Substitutions in a minibinder against a Caulobacter Ysc84 domain protein

The target is the Ysc84 actin-binding domain-containing protein from Caulobacter sp. Root655.

Target sequence: MEGKLPDEKIDRAVKTMESWATSWPCDGEIGAVFFTATVNLHATVNGVPLKFFGNAGGIFGLGGDKIGGVLFSDNILALFFNTKTFEYHGFPHYTGVVFFDDDFNVLGHFEGDGIGLAGGLGGGLGGWNWDG

Starting binder: SDELKKKMRELLRKILRDRFDAVKLILENPNVSDDEVIEELMEIKDELESNIIEYLKLRRELRRMQ

Structure prediction before any mutation:
């Protein structure tokens, strides 16, 4: 019943997602059991090791997959401090994660290689922390 | 080209709306195993996957033109 994301927020999110100027190599692991999954991502940003951890509900397969790709953000401090929720979608040649703050503004995204056993669609709570 | 970039932007709008709708649905329904929730997620997943595949094809085409 609550409304859709306003068009203005979608437009802002499109601009953020089109802004690919700042990026870092990023890898991780997905583990899934049908309706739940865990997402772990690792990136080194300007010499600082960062780790994302999230728990997702959704529809998934069964198993674990390693994923590799690229982390994108036009405001890495906001990504680190303000990420509260995420969306994950994986299929044979694509893995994507979108990071949101508590007002569902897009803070960044991960795009990576295909995924096999843990593929699906989900989302939930997660955040970034120092991995040191 | 401008036409290719415009089409990619339209797909990205659809992709982002679907990704947001999925997260909202999941957060609002803690029992994701409910048949109605699962059916709605599967519809979103199918649409999202189709649009991402098309977006990636167009991105590859754009790279070849450069």
């Amino acid at each position: 019943m609550e409304g859709k994301l306003p068009d203005e927020k979608i437009d802002r999110a499109v601009k953020t997602m089109e802004s690919w100027a700042t990026s870092w190599p990023c890898d991780g692991e997905i583990g899934a059991v049908f309706f739940t999954a865990t997402v772990n991502l690792h990136a080194t940003v300007n010499g600082v090791p960062l780790k994302f951890f999230g728990n997702a509900g959704g529809i998934f397969g069964l198993g674990g997959d390693k994923i590799g790709g690229v982390l994108f953000s036009d405001n890495i401090l906001a990504l680190f401090f303000n990420t509260k929720t995420f969306e994950y979608h994986g299929f044979p040649h694509y893995t994507g994660v979108v990071f949101f703050d508590d007002d569902f503004n897009v803070l960044g995204h991960f795009e990576g290689d295909g995924i096999g056993l843990a593929g699906g669609l989900g989302g939930g709570l997660g955040g970034w922390n120092w991995d040191g | 080209s401008d036409e290719l970039k415009k089409k990619m932007r339209e797909l990205l709008r659809k992709i982002l709306r679907d990704r947001f709708d999925a997260v909202k649905l999941i957060l609002e329904n803690p029992n994701v195993s409910d048949d109605e929730v699962i059916e709605e997620l599967m519809e979103i997943k199918d649409e999202l996957e189709s649009n991402i595949i098309e977006y990636l094809k167009l991105r590859r085409e754009l790279r070849r033109m450069q």

All structures and binding changes described here came from computational prediction, and none was observed in an experiment.

Step 1. The binder received R19→T/E28→P/L48→P. R19 had formed a salt bridge with target E87 and a hydrogen bond to the backbone of target G96, L48 had rested on target H89, and E28 had no stable partner. The set was expected to hurt badly, and the starting design remained the template. No reliable complex emerged. Proline lacks the backbone NH that a helix uses for hydrogen bonding, so placing one in each helix probably disturbed the fold.

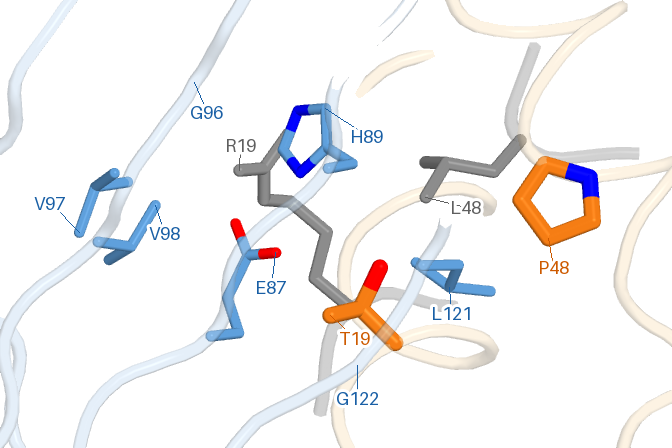
R19→T and L48→P near target E87, H89 and G96, with old side chains gray, new ones orange and target residues blue. The close-ups each come from a single predicted structure, whose polar contacts are dashed; the description keeps to bonds found in a majority of the models.

Step 2. Next came L27→I/Y55→Q/L56→M. L27 had lain against target F104 and G124, Y55 had grazed target W20, and L56 had covered target Y94. Predicted binding was essentially unchanged, so the template stayed. I27 kept target F104 and exchanged G124 for T85, while Q55 and M56 made little or no contact. These peripheral contacts apparently tolerated some variation.

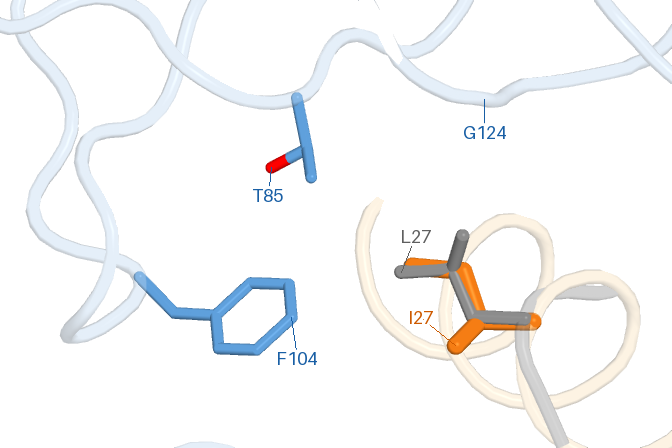
L27→I beside target T85, F104 and G124.

Step 3. In D2→E/R9→H/K24→F, the original D2 had no steady contact, R9 had touched target V14 and paired with E18, and K24 had only brushed target E2 and G3. This combination was expected to help and became the template. F24 settled against target L5 and F104, H9 kept V14 and hydrogen-bonded to E18, and the binder's E2 stayed uninvolved. An aromatic ring on that hydrophobic patch plausibly contributed, though it was not tested alone.

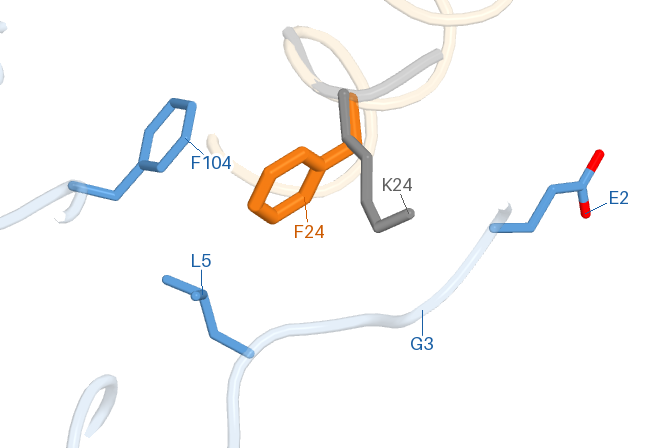
K24→F with target E2, G3, L5 and F104.

Step 4. The substitutions were R13→Y/R19→A/F20→Y/E28→D. R13 had formed salt bridges with target D7 and D11, and R19 with target E87. F20 had sat among target L5, I10, A13, F100 and F104, and E28 near the like-charged target E2. Together they were expected to help, and all four joined the template. Y13 lay on target I10 and V14, A19 still touched E87, and D28 had no steady contact. Y20 kept I10, F100 and F104 and added a hydrogen bond to the F104 backbone. That bond and the reduced repulsion may have contributed, while the lost salt bridges were apparently dispensable.

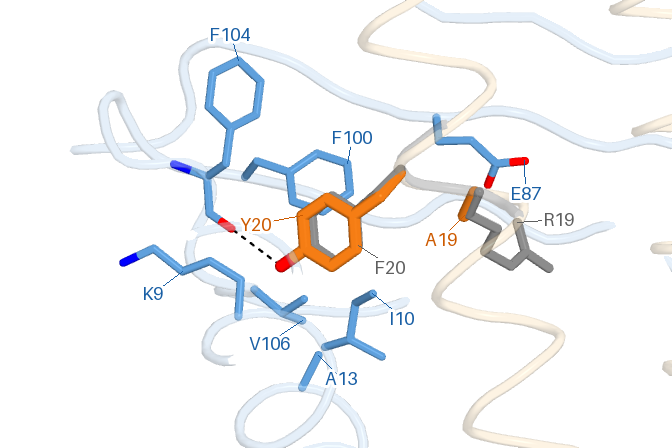
F20→Y and R19→A among target I10, E87, F100 and F104.

Step 5. F24→H/L41→V/E49→D/I52→L altered both helices. F24 had contacted target M1 and F104, L41 target G58 and I59, E49 target F91, and I52 target H89, F91 and Y94. The changes were expected to hurt and were dropped. H24 kept target F104, V41 traded G58 for L121, D49 scarcely reached F91, and L52 lost H89. The binder's K45 and L48 also left target F91, suggesting that weaker coverage of this ring was part of the cost.

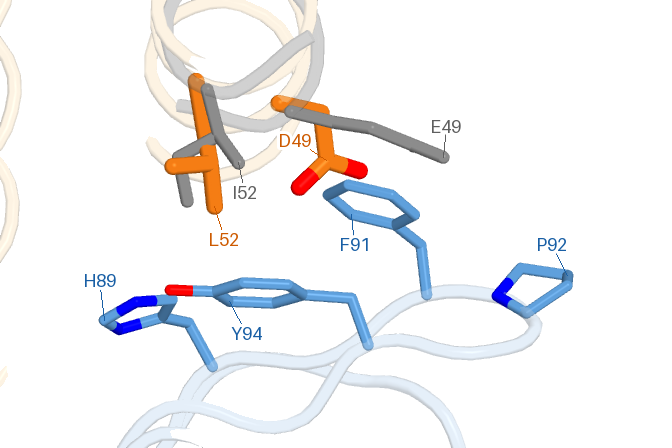
I52→L and E49→D beside target H89, F91 and Y94.

Step 6. With V23→D/L27→N/M42→Y/E49→L, the side chains replaced were those against target E87, F104, I59 and F91, respectively. The prediction was that this would hurt severely, and the template was kept. The binder could not be placed with confidence. D23 would have put a negative charge beside target E87, and N27 a polar amide against target F104, so either might have been responsible.

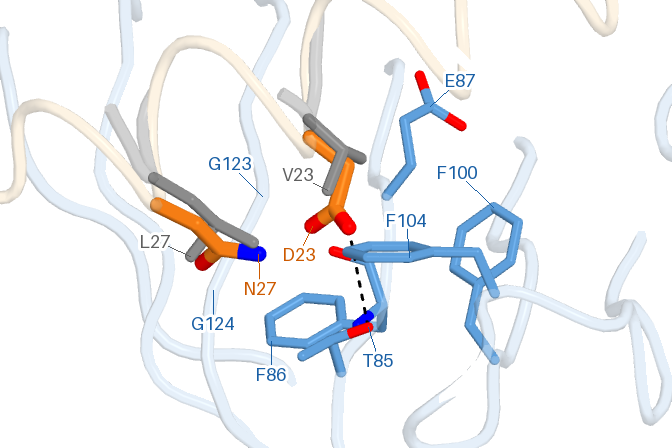
V23→D and L27→N near target E87, F100 and F104.

Step 7. This step combined H9→K/A22→R/L48→M. H9 had hydrogen-bonded to target E18, A22 had sat against target L121, and L48 had spanned target H89 and F91. It was expected to hurt greatly and was discarded. The binder shifted: K9 lost target E18, R22 found no stable partner, and Y20 lost its bond to target F104. M48 kept its contacts and added target L121, so the likelier culprit was a long, charged arginine where alanine had fitted.

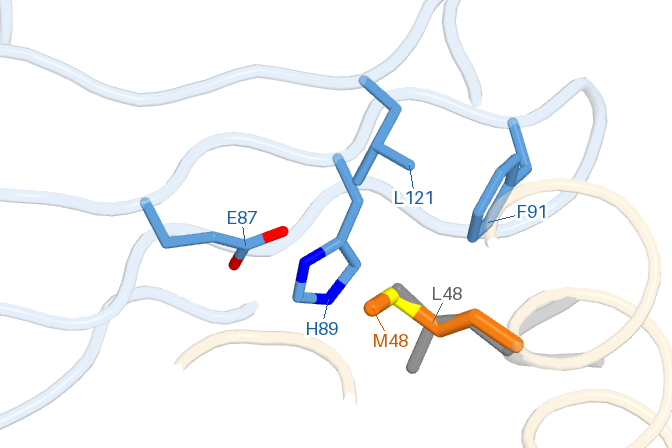
L48→M with target H89, F91 and L121.

Step 8. Before L12→V/L16→W/M42→V/R59→Y, both leucines had lain on the target helix bearing V14 and M17. M42 had touched target I59, and R59 had paired with target E111. These substitutions were expected to hurt heavily, so none was kept. There was no dependable structure to inspect. Tryptophan may have been too bulky at 16, and valine both shortened the reach at 12 and suits helices less well.

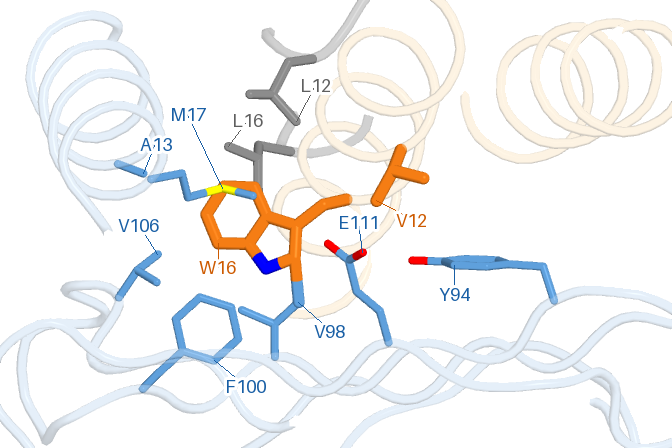
L16→W and L12→V near target A13, M17 and V98.

Step 9. F24→Y/L41→F/M42→L replaced the ring on target M1 and F104 and two side chains on target I59. The expected effect was to hurt binding, leaving the template in place. Y24 touched target K4, L5 and F104, F41 added L121, and L42 hardly reached I59. The binder's K45 lost target I59 and G120, and its I26 lost target G122, perhaps because the larger ring at 41 crowded this flat surface.

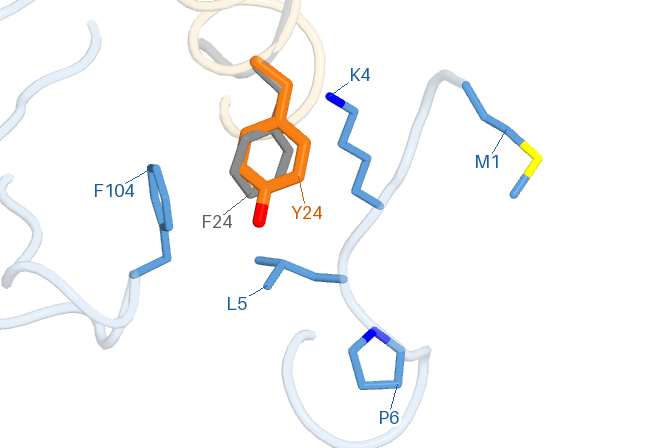
F24→Y with target M1, K4, L5 and F104.

Step 10. The next set was L12→F/L16→I/Y20→D/L41→M. The first two leucines had shared target V14 and M17, Y20 had nestled among target I10, F100 and F104, and L41 had covered target G58 and I59. It was expected to hurt by a wide margin and was rejected. F12 lost target E18, I16 lost A13 and V14, and M41 moved from G58 to L121. D20 hydrogen-bonded to the backbone of target L5 but abandoned the tyrosine's partners, and a small acid was probably a poor filler for that hydrophobic site.

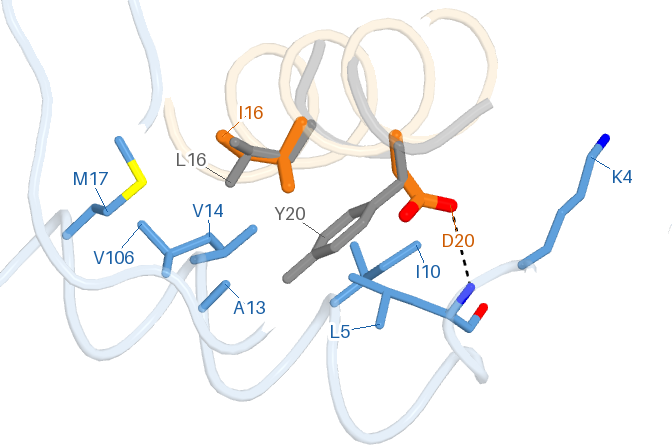
Y20→D and L16→I near target L5, I10, V14 and M17.

Step 11. In S33→Q/M42→R/L48→F/E49→D, the loop residue S33 had touched target F35, M42 target I59, and both L48 and E49 target F91. The template stayed, since the set was expected to hurt. Q33 kept target F35, R42 only skimmed I59, F48 held just H89, and D49 lost contact. As in step 5, the binder's K45 also left target F91, again pointing to the packing around that ring.

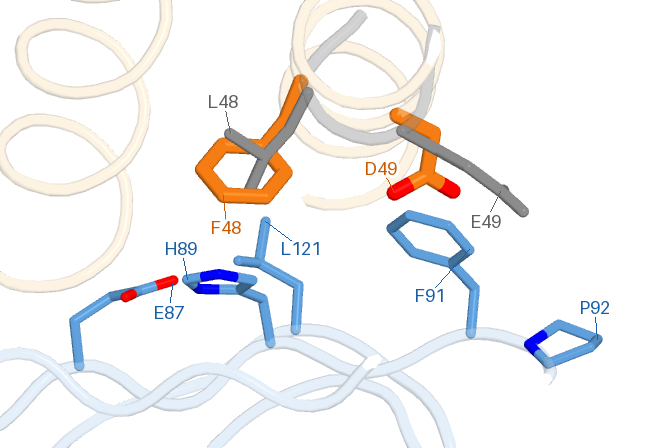
L48→F and E49→D beside target H89 and F91.

Step 12. L16→M/R17→E/L41→A changed the residues on target A13, V14 and M17, on target I10, and on target G58 and I59, respectively. This was expected to hurt a great deal and was not carried forward. M16 turned up on a different surface, at target N55 and A56, while E17 and A41 had no steady contacts. Putting an acid near target D7 while trimming a hydrophobic anchor may have dislodged the binder.

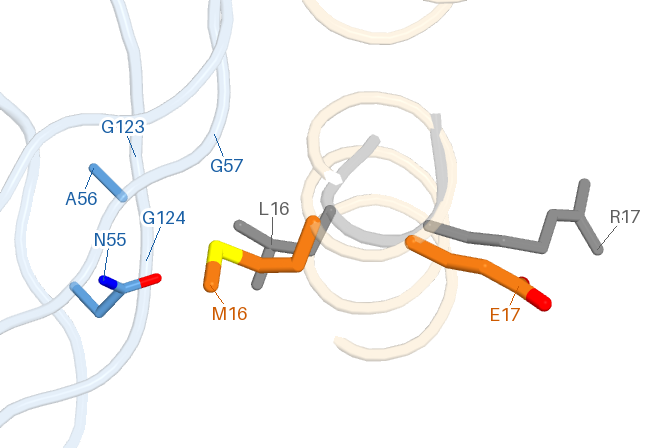
L16→M and R17→E near target N55 and A56, with the old binder superimposed.

Step 13. The binder then took V23→I/K45→P/I52→V/L56→A. V23 had touched target E87, K45 had stretched across target I59, F91, G120 and L121, and I52 and L56 had shared target Y94. Overall the changes were expected to hurt, and the template stood. I23 moved to target F100, G123 and G124, V52 lost H89, and A56 kept Y94. P45 retained only target L121, so lost reach and a strained helix were plausible causes.

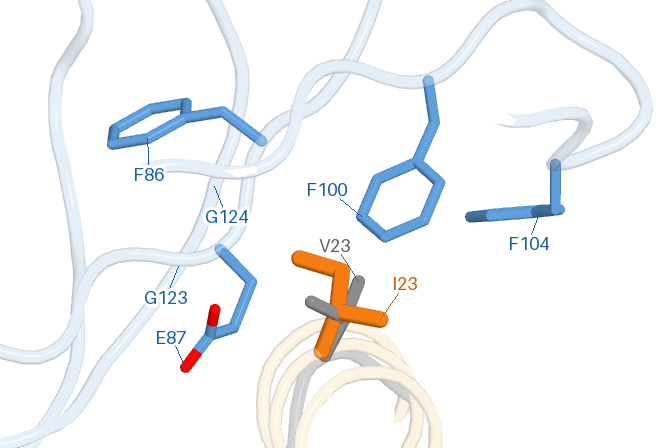
V23→I with target E87, F100, G123 and G124.

Step 14. For Y13→A/F24→W/K45→L/L48→I, the old Y13 had covered target I10 and V14, F24 target M1 and F104, and K45 and L48 had both reached target F91. The variant was set aside because it was expected to hurt. A13 made only glancing contact, and both L45 and I48 lost target F91. W24 spread over the target's N-terminus, but the binder's Y20 lost target I10, F100 and its hydrogen bond, possibly displaced by the larger neighbor.

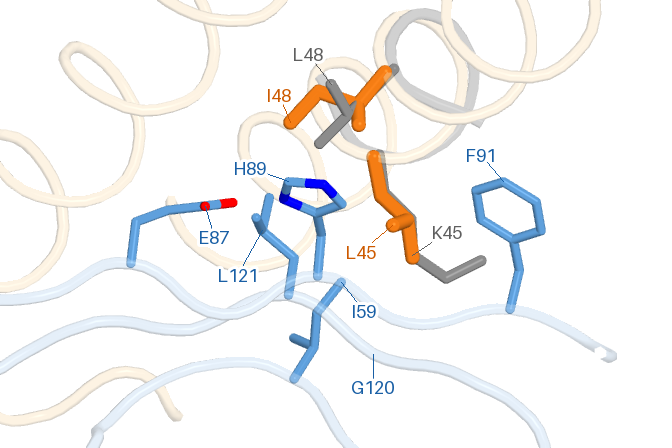
K45→L and L48→I near target I59, H89, F91 and L121.

Step 15. Y20→W/V32→H/I44→M/K45→L involved the tyrosine bonded to target F104, a loop valine on target G57 and G58, and two residues on target L121. They were expected to hurt sharply, and the template was retained. H32 gained hydrogen bonds to the backbones of target F35 and G58. However, W20 lost target F100 and the bond to F104, M44 barely met L121, and L45 again missed I59 and F91. Those losses seemingly outweighed the new loop bonds.

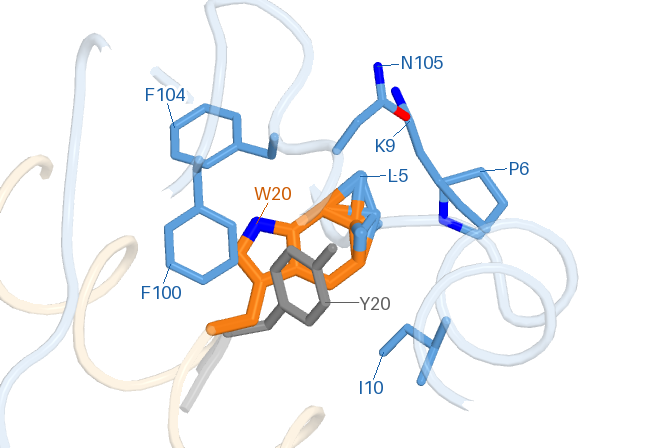
Y20→W among target L5, I10, F100 and F104.

Step 16. Here the substitutions were Y13→D/I44→K/L48→W. Y13 had lain over target I10 and V14, I44 on target L121, and L48 on target H89 and F91. A large drop in binding was predicted, so they were dropped. D13 sat near the like-charged target D11, K44 only grazed L121, and W48 exchanged F91 for L121. Repulsion and the loss of hydrophobic packing probably acted together.

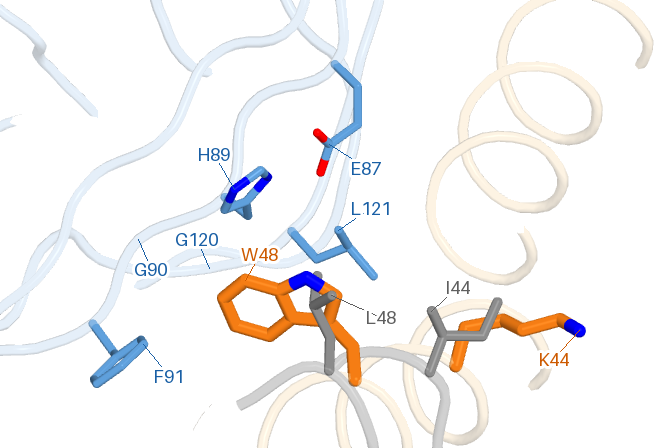
L48→W and I44→K beside target H89, F91 and L121.

Step 17. L16→A/Y20→N/I38→L/L48→I replaced L16 on the target helix, Y20 on target I10, F100 and F104, I38 on target F35 and I59, and L48 on target H89 and F91. The set was expected to hurt drastically and was not adopted. The binder docked differently, with A16 on target G124 and L125, N20 barely at N55, L38 free, and I48 on F35, G57 and G58. Shrinking both 16 and 20 likely removed much of what had positioned the first helix.

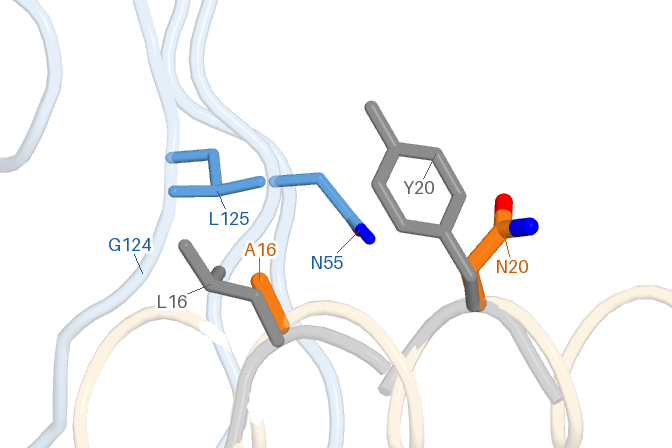
Y20→N and L16→A near target N55, G124 and L125, with the old binder superimposed.

The best design was the template from step 4, carrying D2→E/R9→H/R13→Y/R19→A/F20→Y/K24→F/E28→D. Its modelled interface was confident, and it was predicted to bind far better than the start.

Final binder: SEELKKKMHELLYKILRDAYDAVFLILDNPNVSDDEVIEELMEIKDELESNIIEYLKLRRELRRMQ

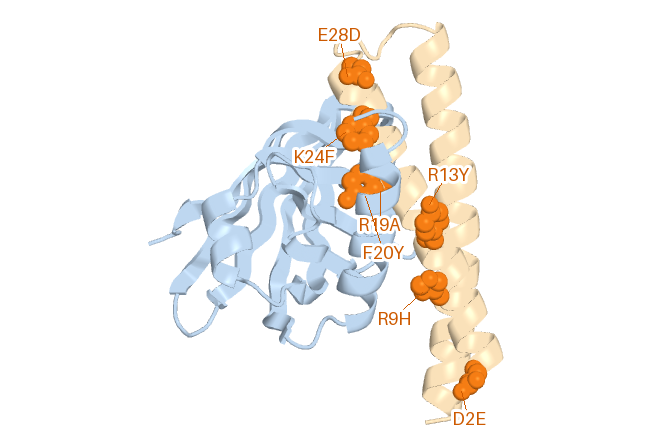
The final complex, with the target pale blue, the binder pale orange and the side chains that differ from the start as orange spheres.

Since substitutions always came in groups, the preferences at single positions remain inferences. On the first helix, the predictions favored leucines at 12 and 16 and tyrosine at 13 against target I10, V14 and M17, with H9 bonding to target E18. They favored Y20, whose ring packed on target I10 and F100 and whose hydroxyl could reach the F104 backbone, with F24 and an aliphatic residue at 27 also covering F104. Small, uncharged residues suited 19, 22 and 23.

On the second helix, they favored aliphatic I38, L41, M42 and I44 over target I59 and L121. The long side chain of K45, together with L48, E49 and I52, covered the area around target F91 and H89. The predictions argued against helical prolines, acids near target D7, D11 or E87, charges on the hydrophobic contacts, and changes of size or shape at 16, 41 and 48. Close nonpolar fit appeared to matter more than keeping the starting salt bridges of the first helix.